Changing a minibinder against a hemerythrin-like protein

The target is a hemerythrin-like domain-containing protein from Pseudomonadota.

Target sequence: MPRTGVLLSLSREHHTSLVIARAARNAAESNDAALYLTAVKRIEAHWHDMLASHFAQEEALLQLVEDTLDTEIVSRILAEHEELCMLACESCALDSAVRLRRFGDLLAAHVRYEERVLFPQIQSHPRIADETEEPY

Starting binder: QKKKKLEEISKKIEEVQKMAQKAWEIWRKGGKKDEKAALIFIYLFQKLKKLKKKLKKLKKKLQ

Modelled complex:
Amino acid sequence: MPRTGVLLSLSREHHTSLVIARAARNAAESNDAALYLTAVKRIEAHWHDMLASHFAQEEALLQLVEDTLDTEIVSRILAEHEELCMLACESCALDSAVRLRRFGDLLAAHVRYEERVLFPQIQSHPRIADETEEPY
Amino acid sequence: QKKKKLEEISKKIEEVQKMAQKAWEIWRKGGKKDEKAALIFIYLFQKLKKLKKKLKKLKKKLQ
Repeated sequence: MPRTGVLLSLSREHHTSLVIARAARNAAESNDAALYLTAVKRIEAHWHDMLASHFAQEEALLQLVEDTLDTEIVSRILAEHEELCMLACESCALDSAVRLRRFGDLLAAHVRYEERVLFPQIQSHPRIADETEEPY
Repeated sequence: QKKKKLEEISKKIEEVQKMAQKAWEIWRKGGKKDEKAALIFIYLFQKLKKLKKKLKKLKKKLQ
């Protein structure tokens, strides 16, 4: 079933996140401090420009449909959101190469999990399907 | 002649961003259980995304 409405919008944002995740991993593998600095600024900007509101919307959707989801799925999504926020939003205690590797790997895995596991399970839920054009 | 639409869209973006932020804060302060606030900020963030896309398109049209 193709994505519509809010899930389609979020799926399109996942494309950008995958590009950012790949760039972070490439920078981490470069062993180049100048590239680390550029990539760190890029993941921090991605958080402010997209991920914070992206995660907020997903967490609200999880609340709206929690009656249909295993607690294990919800717990994993929330934990990954928290870790990605810590890696992206502020200076981390982690070395830049470690930080960039961890962020890139986790973000890519997180996006794949949402696309392959979470979104297919919620996309037919009445509260999700009905939110495309009629929420008010 | 300047594009009046550019100014109108920019002003609308500012208004919508403010409202979205307020609805999000209400949801957070309510322990993330206020379904009305959640639906409101989802709608407003989606609207904001559409407006920003429209602004980008309009700026590209102007040389």

Every structure and binding outcome here comes from prediction, and none from measurement.

1. Problem: With the starting binder as the reference, how does p.Glu35Asp/p.Ile40Phe/p.Lys49Arg in its second helix fare? Solution: The mutant ranks lower, so the reference stays. Asp35 keeps the salt bridge to target Arg127, Arg49 keeps the one to target Glu13, and Phe40 makes no steady contact. Losing the hydrogen bond to the backbone of target Ser9 may contribute, as may lost packing by binder Trp24 and Phe41.

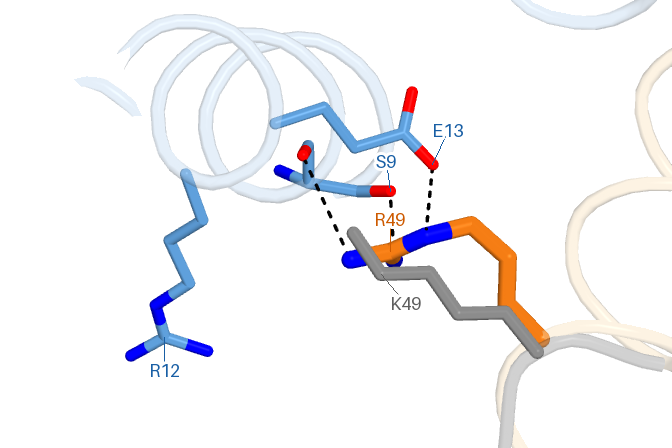
Binder p.Lys49Arg near target Ser9, Arg12 and Glu13, with the old side chain gray, the new one orange and target residues blue. Throughout, dashed lines are the polar contacts of just the one model drawn; the discussion ignores those that don't recur across predictions.

2. Problem: What does p.Glu35Ser/p.Gln46Asn/p.Lys49Ala do? Solution: It is expected to hurt badly. No reliable complex is predicted. Ala49 cannot pair with target Glu13, Ser35 cannot form the salt bridge to target Arg127, and Asn46 may be too short for glutamine's hydrogen bonds to target Ser9 and Gln57.

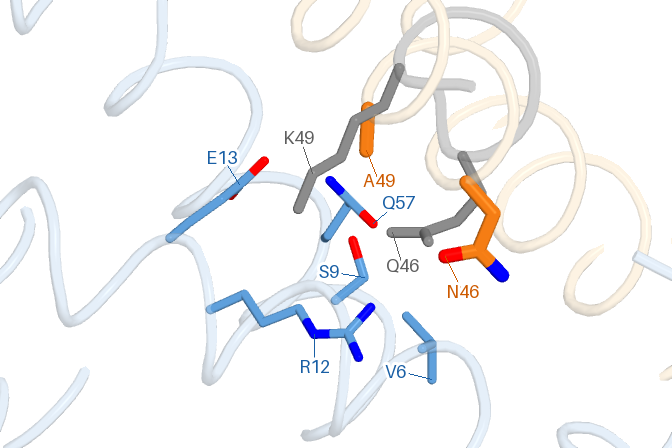
Binder p.Gln46Asn/p.Lys49Ala near target Ser9, Glu13 and Gln57.

3. Problem: How does p.Ala38Leu/p.Gln46Ile/p.Lys49Arg compare? Solution: It ranks far lower. Its placement is uncertain, but the side chain of Ile46 cannot hydrogen-bond, and Leu38 may crowd a spot where alanine only grazes target Ala60 and Gln63.

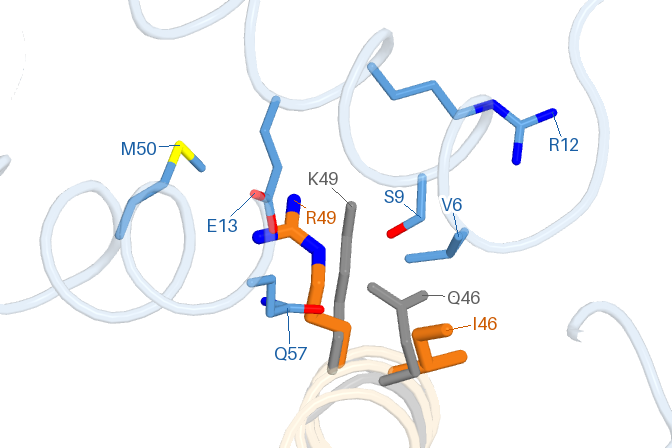
Binder p.Gln46Ile/p.Lys49Arg, laid onto the reference pose, near target Ser9, Glu13 and Gln57.

4. Problem: What follows from p.Lys32Arg/p.Lys33Met/p.Glu35Ile, in and just after the binder's loop? Solution: The modelled interaction gets weaker. The salt bridge from position 32 moves from target Glu59 to Glu66, while Met33 keeps the backbone hydrogen bond to target Gln63. Ile35 touches target Leu64 and Arg127 but offers no charge. Binder Phe41 and Ile42 also lose target Gln57, which may add to the cost.

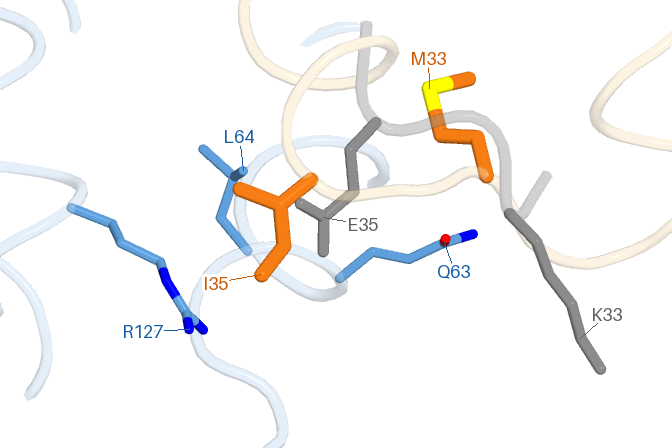
Binder p.Lys33Met/p.Glu35Ile near target Gln63, Leu64 and Arg127.

5. Problem: How do the hydrophobic exchanges p.Ala38Val/p.Ile40Leu/p.Ile42Leu fare? Solution: They are expected to hurt greatly. The model finds no convincing fit. Binder Ile40 has no steady contact to lose, and Leu42 preserves the chemistry facing target Ala60 and Leu61, so branched Val38 is a plausible but unproven cause.

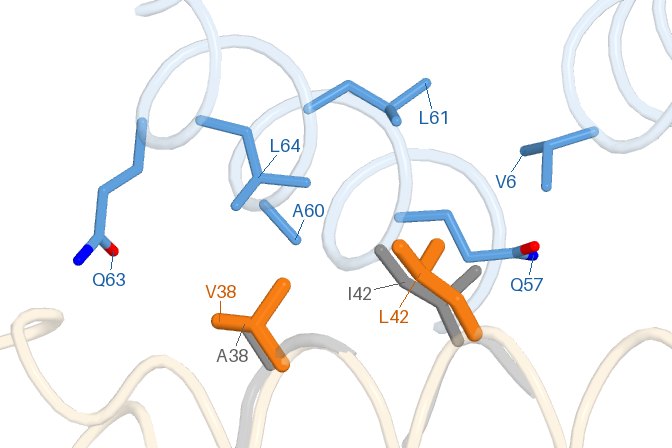
Binder p.Ala38Val/p.Ile42Leu near target Ala60, Leu61 and Gln63.

6. Problem: Where does p.Ile40Val/p.Phe45Gln/p.Gln46Val rank? Solution: It ranks much lower. The binding geometry is unresolved. Polar Gln45 replaces a ring lying against target Ser53 and Gln57, while nonpolar Val46 removes a hydrogen-bonding amide, so both may mismatch their surroundings.

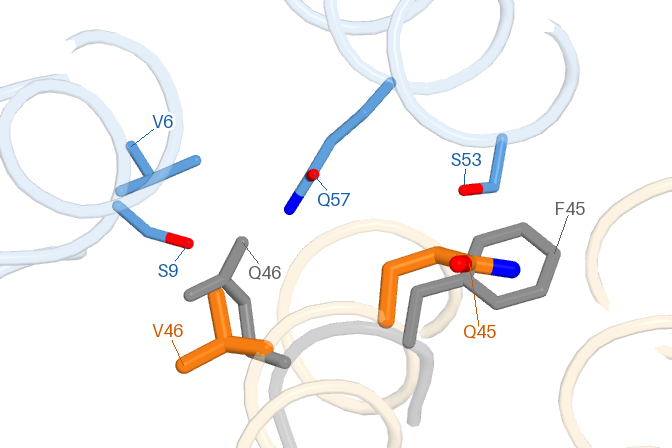
Binder p.Phe45Gln/p.Gln46Val near target Ser9, Ser53 and Gln57.

7. Problem: What happens with p.Lys5Glu/p.Ile42Leu/p.Gln46Asn, spanning both helices? Solution: The modelled interaction weakens. Position 5, in the first helix, stays out of contact, and Leu42 retains target Gln57, Ala60 and Leu61. Asn46, one carbon shorter than glutamine, loses target Val6, Ser9 and Gln57. That is the likeliest cause, despite a new hydrogen bond from binder Lys49 to target Gln57.

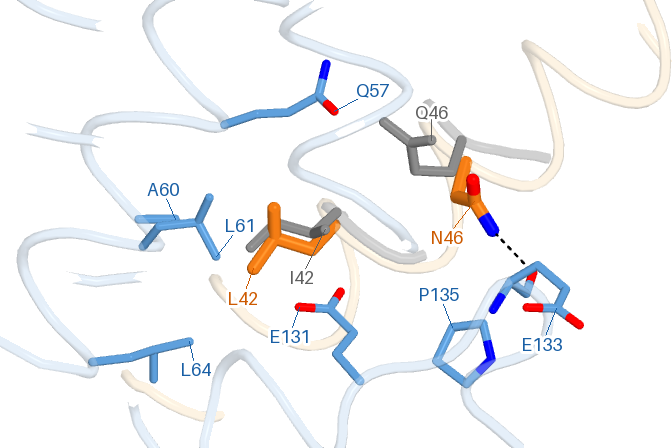
Binder p.Ile42Leu/p.Gln46Asn near target Gln57, Ala60 and Leu61.

8. Problem: What is the effect of p.Lys32Trp/p.Leu39Gln/p.Phe41Tyr? Solution: The mutant ranks far lower. No dependable pose emerges. Trp32 cannot form the salt bridge to target Glu59, Gln39 replaces the hydrophobic partner of target Leu64, and Tyr41 may push a hydroxyl against target Ala56 and Ala60.

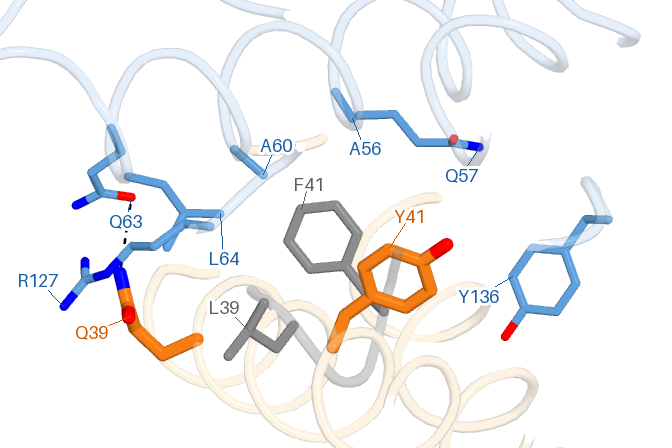
Binder p.Leu39Gln/p.Phe41Tyr near target Ala56, Ala60 and Leu64.

9. Problem: How does p.Lys36Arg/p.Ala38Leu/p.Lys49Tyr perform? Solution: A large drop in binding is expected. The binder is not placed with confidence. Binder Lys36 has no steady contact to lose, so suspicion falls on added bulk at 38 and on Tyr49, which lacks the charge that complements target Glu13.

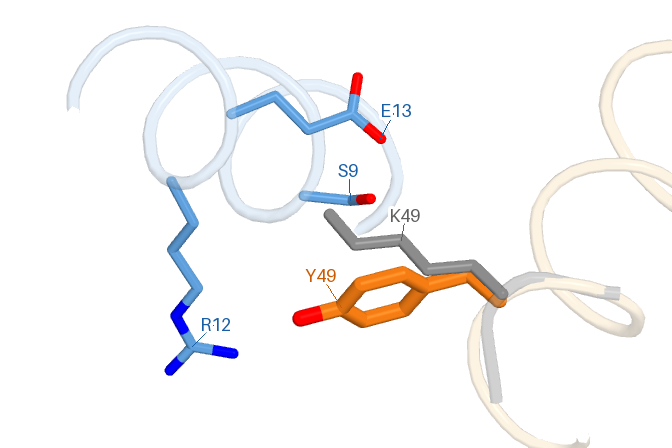
Binder p.Lys49Tyr, laid onto the reference pose, near target Ser9, Arg12 and Glu13.

10. Problem: What does p.Ile40Phe/p.Phe41Leu/p.Ile42Gln do in the middle of the second helix? Solution: The modelled interaction gets much weaker. With no trustworthy structure, the reason is an inference: Leu41 covers target Ala56 and Ala60 less well than a ring, or polar Gln42 suits target Leu61 poorly.

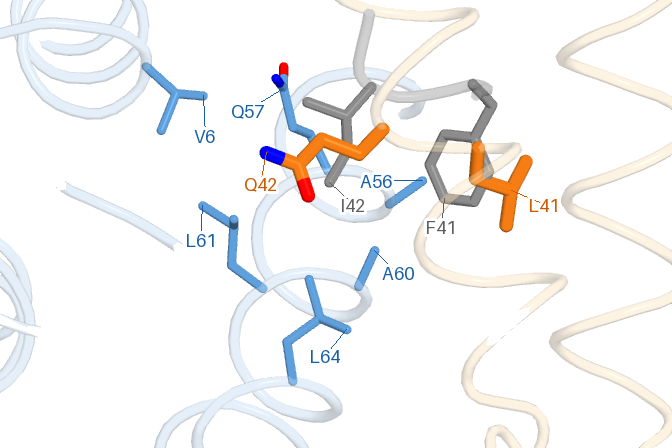
Binder p.Phe41Leu/p.Ile42Gln near target Ala56, Ala60 and Leu61.

11. Problem: How does p.Phe45Leu/p.Gln46Met/p.Lys49Arg compare? Solution: It ranks far below the reference. Its docking is uncertain. Met46 has roughly glutamine's length without its amide, suggesting that reach alone is not enough near target Ser9, though smaller Leu45 and bulkier Arg49 may contribute.

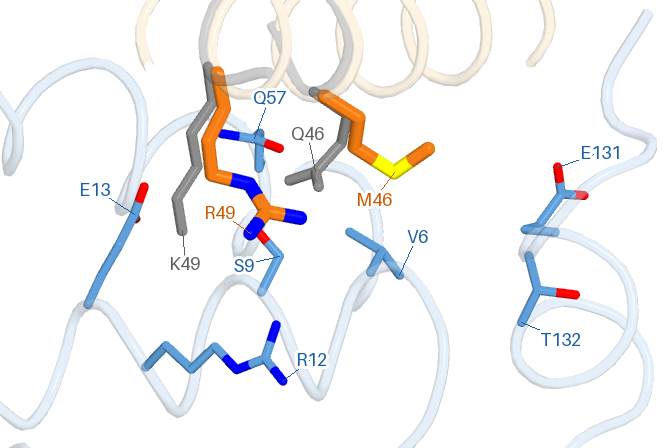
Binder p.Gln46Met/p.Lys49Arg, laid onto the reference pose, near target Ser9, Glu13 and Gln57.

12. Problem: What follows from p.Ile9Leu/p.Glu35Ser/p.Leu44Asn? Solution: It is expected to help, and this mutant becomes the reference. Binder positions 9 and 44 make no steady contact before or after. Ser35 gives up target Leu64 and Arg127 but hydrogen-bonds to target Gln63. Binder Trp27, Ala38 and Tyr43 gain packing against target Gln63, Leu64 and Glu133, respectively, while binder Trp24 and Lys33 lose contacts. A small polar residue at 35 may let the helix settle differently, although no change is tested alone.

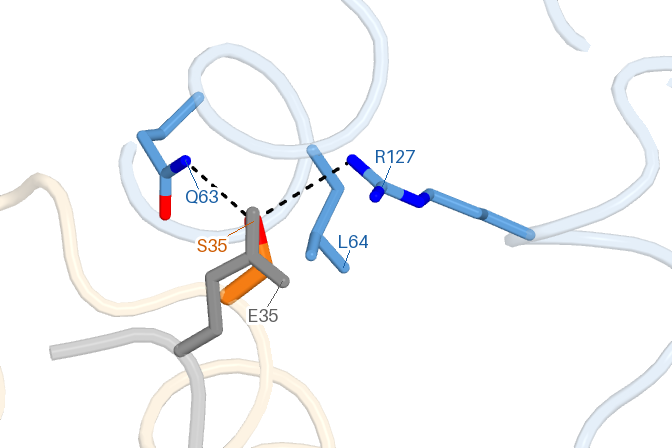
Binder p.Glu35Ser near target Gln63, Leu64 and Arg127.

13. Problem: Against this reference, how does p.Ile42Leu/p.Gln46Asn/p.Lys49Ser fare? Solution: It ranks much lower. No clear binding mode is found. Shortening both 46 and 49 probably withdraws the hydrogen bonds to target Ser9, and serine cannot form the salt bridge to target Glu13.

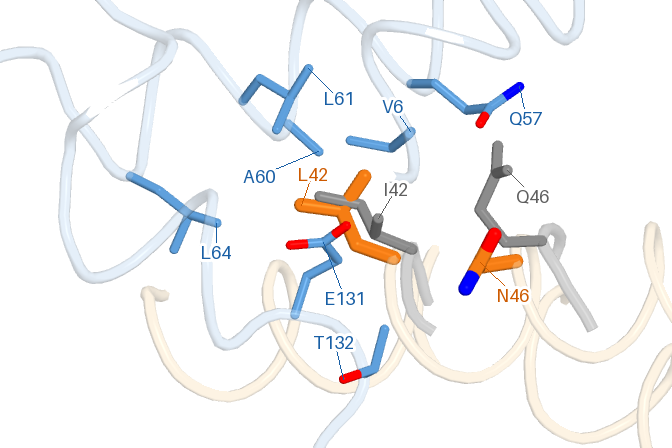
Binder p.Ile42Leu/p.Gln46Asn near target Val6, Gln57 and Leu61.

14. Problem: What does p.Ile42Leu/p.Phe45Met/p.Lys54Arg do? Solution: The modelled interaction gets stronger, and all three changes enter the reference. Leu42 trades target Val6 for Gln57 while keeping Ala60 and Leu61. Met45 retains target Gln57 but leaves Ser53, and position 54 stays out of contact. Binder Lys49 gains a hydrogen bond to target Gln57, so flexible methionine may allow a better fit there. The success also suggests that Leu42 was not the main problem in earlier mutants.

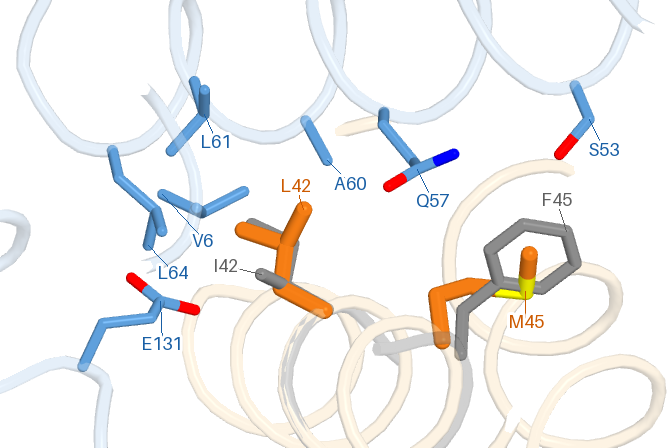
Binder p.Ile42Leu/p.Phe45Met near target Ser53, Gln57, Ala60 and Leu61.

15. Problem: Where does p.Ala38Ile/p.Phe41Tyr/p.Lys49Arg rank? Solution: It falls far below the reference. The predicted arrangement is unreliable. All three side chains grow, which may crowd target Leu64 at 38, crowd target Ala56 and Ala60 at 41, or disturb the bonds from 49 to target Ser9, Glu13 and Gln57.

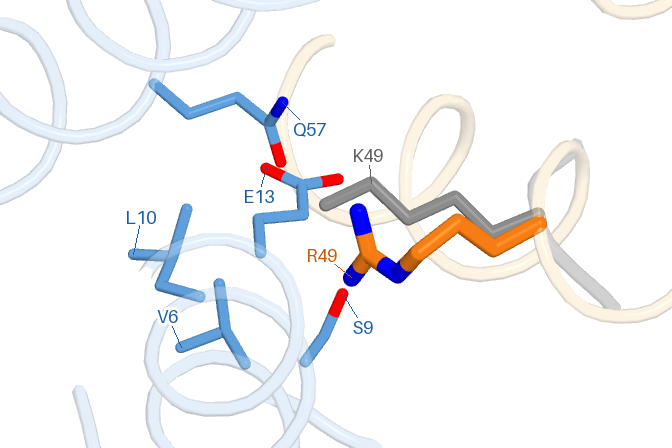
Binder p.Lys49Arg, laid onto the reference pose, near target Ser9, Glu13 and Gln57.

16. Problem: What is the effect of p.Trp27Tyr/p.Ser35Met/p.Tyr43Gly? Solution: It is expected to hurt severely. Tyr27, in the first helix, loses target Glu59 and the hydrogen bond to target Gln63. Met35 touches target Leu64 and Arg127 but also drops its bond to Gln63. Gly43 abandons the target loop at Glu133, Glu134 and Pro135, and binder Ile40 loses Pro135 too. These losses probably add up, and glycine may also destabilize the helix.

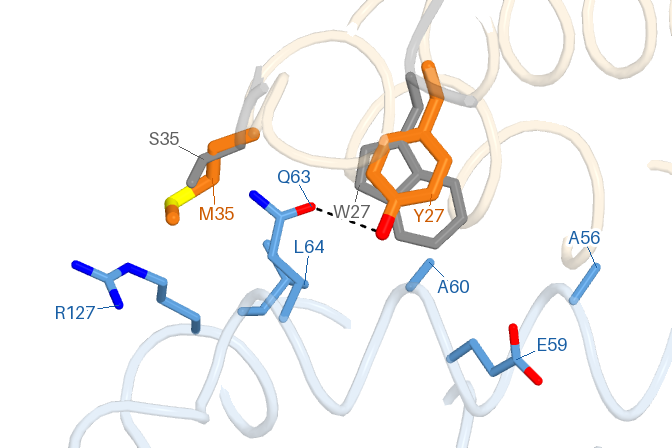
Binder p.Trp27Tyr/p.Ser35Met near target Glu59, Gln63, Leu64 and Arg127.

The best design is mutant 14, carrying p.Ile9Leu/p.Glu35Ser/p.Ile42Leu/p.Leu44Asn/p.Phe45Met/p.Lys54Arg. It ranks far higher than the start, and its interface is predicted with confidence.

Final binder: QKKKKLEELSKKIEEVQKMAQKAWEIWRKGGKKDSKAALIFLYNMQKLKKLKKRLKKLKKKLQ

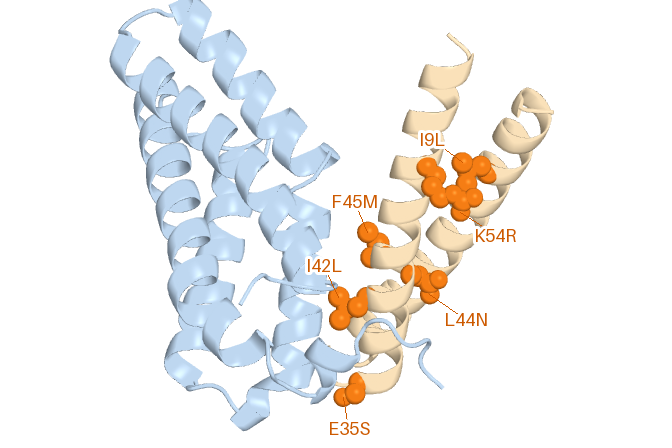
The final complex, with the target pale blue, the binder pale orange and side chains that differ from the start as orange spheres.

The predictions favor a binder whose second helix offers a hydrophobic center with polar ends. In the center, they favor binder Ala38 and Leu39 against target Leu64, Phe41 over target Ala56 and Ala60, Leu42 against target Leu61, and Met45 beside target Gln57. At one end, binder Gln46 and Lys49 supply long hydrogen-bonding side chains for target Ser9, with lysine's charge matching target Glu13. At the other, binder Trp27 and Ser35 hydrogen-bond to target Gln63, and Lys32 pairs with target Glu59. Binder Tyr43 adds a broad ring against the target loop around Pro135.

Because changes always come in groups, the cautions are tentative. The predictions argue against enlarging binder Ala38, replacing Phe41, Gln46 or Lys49 even with similar residues, putting glutamine at 39, 42 or 45, and giving up the contacts with target Gln63 and the Pro135 loop.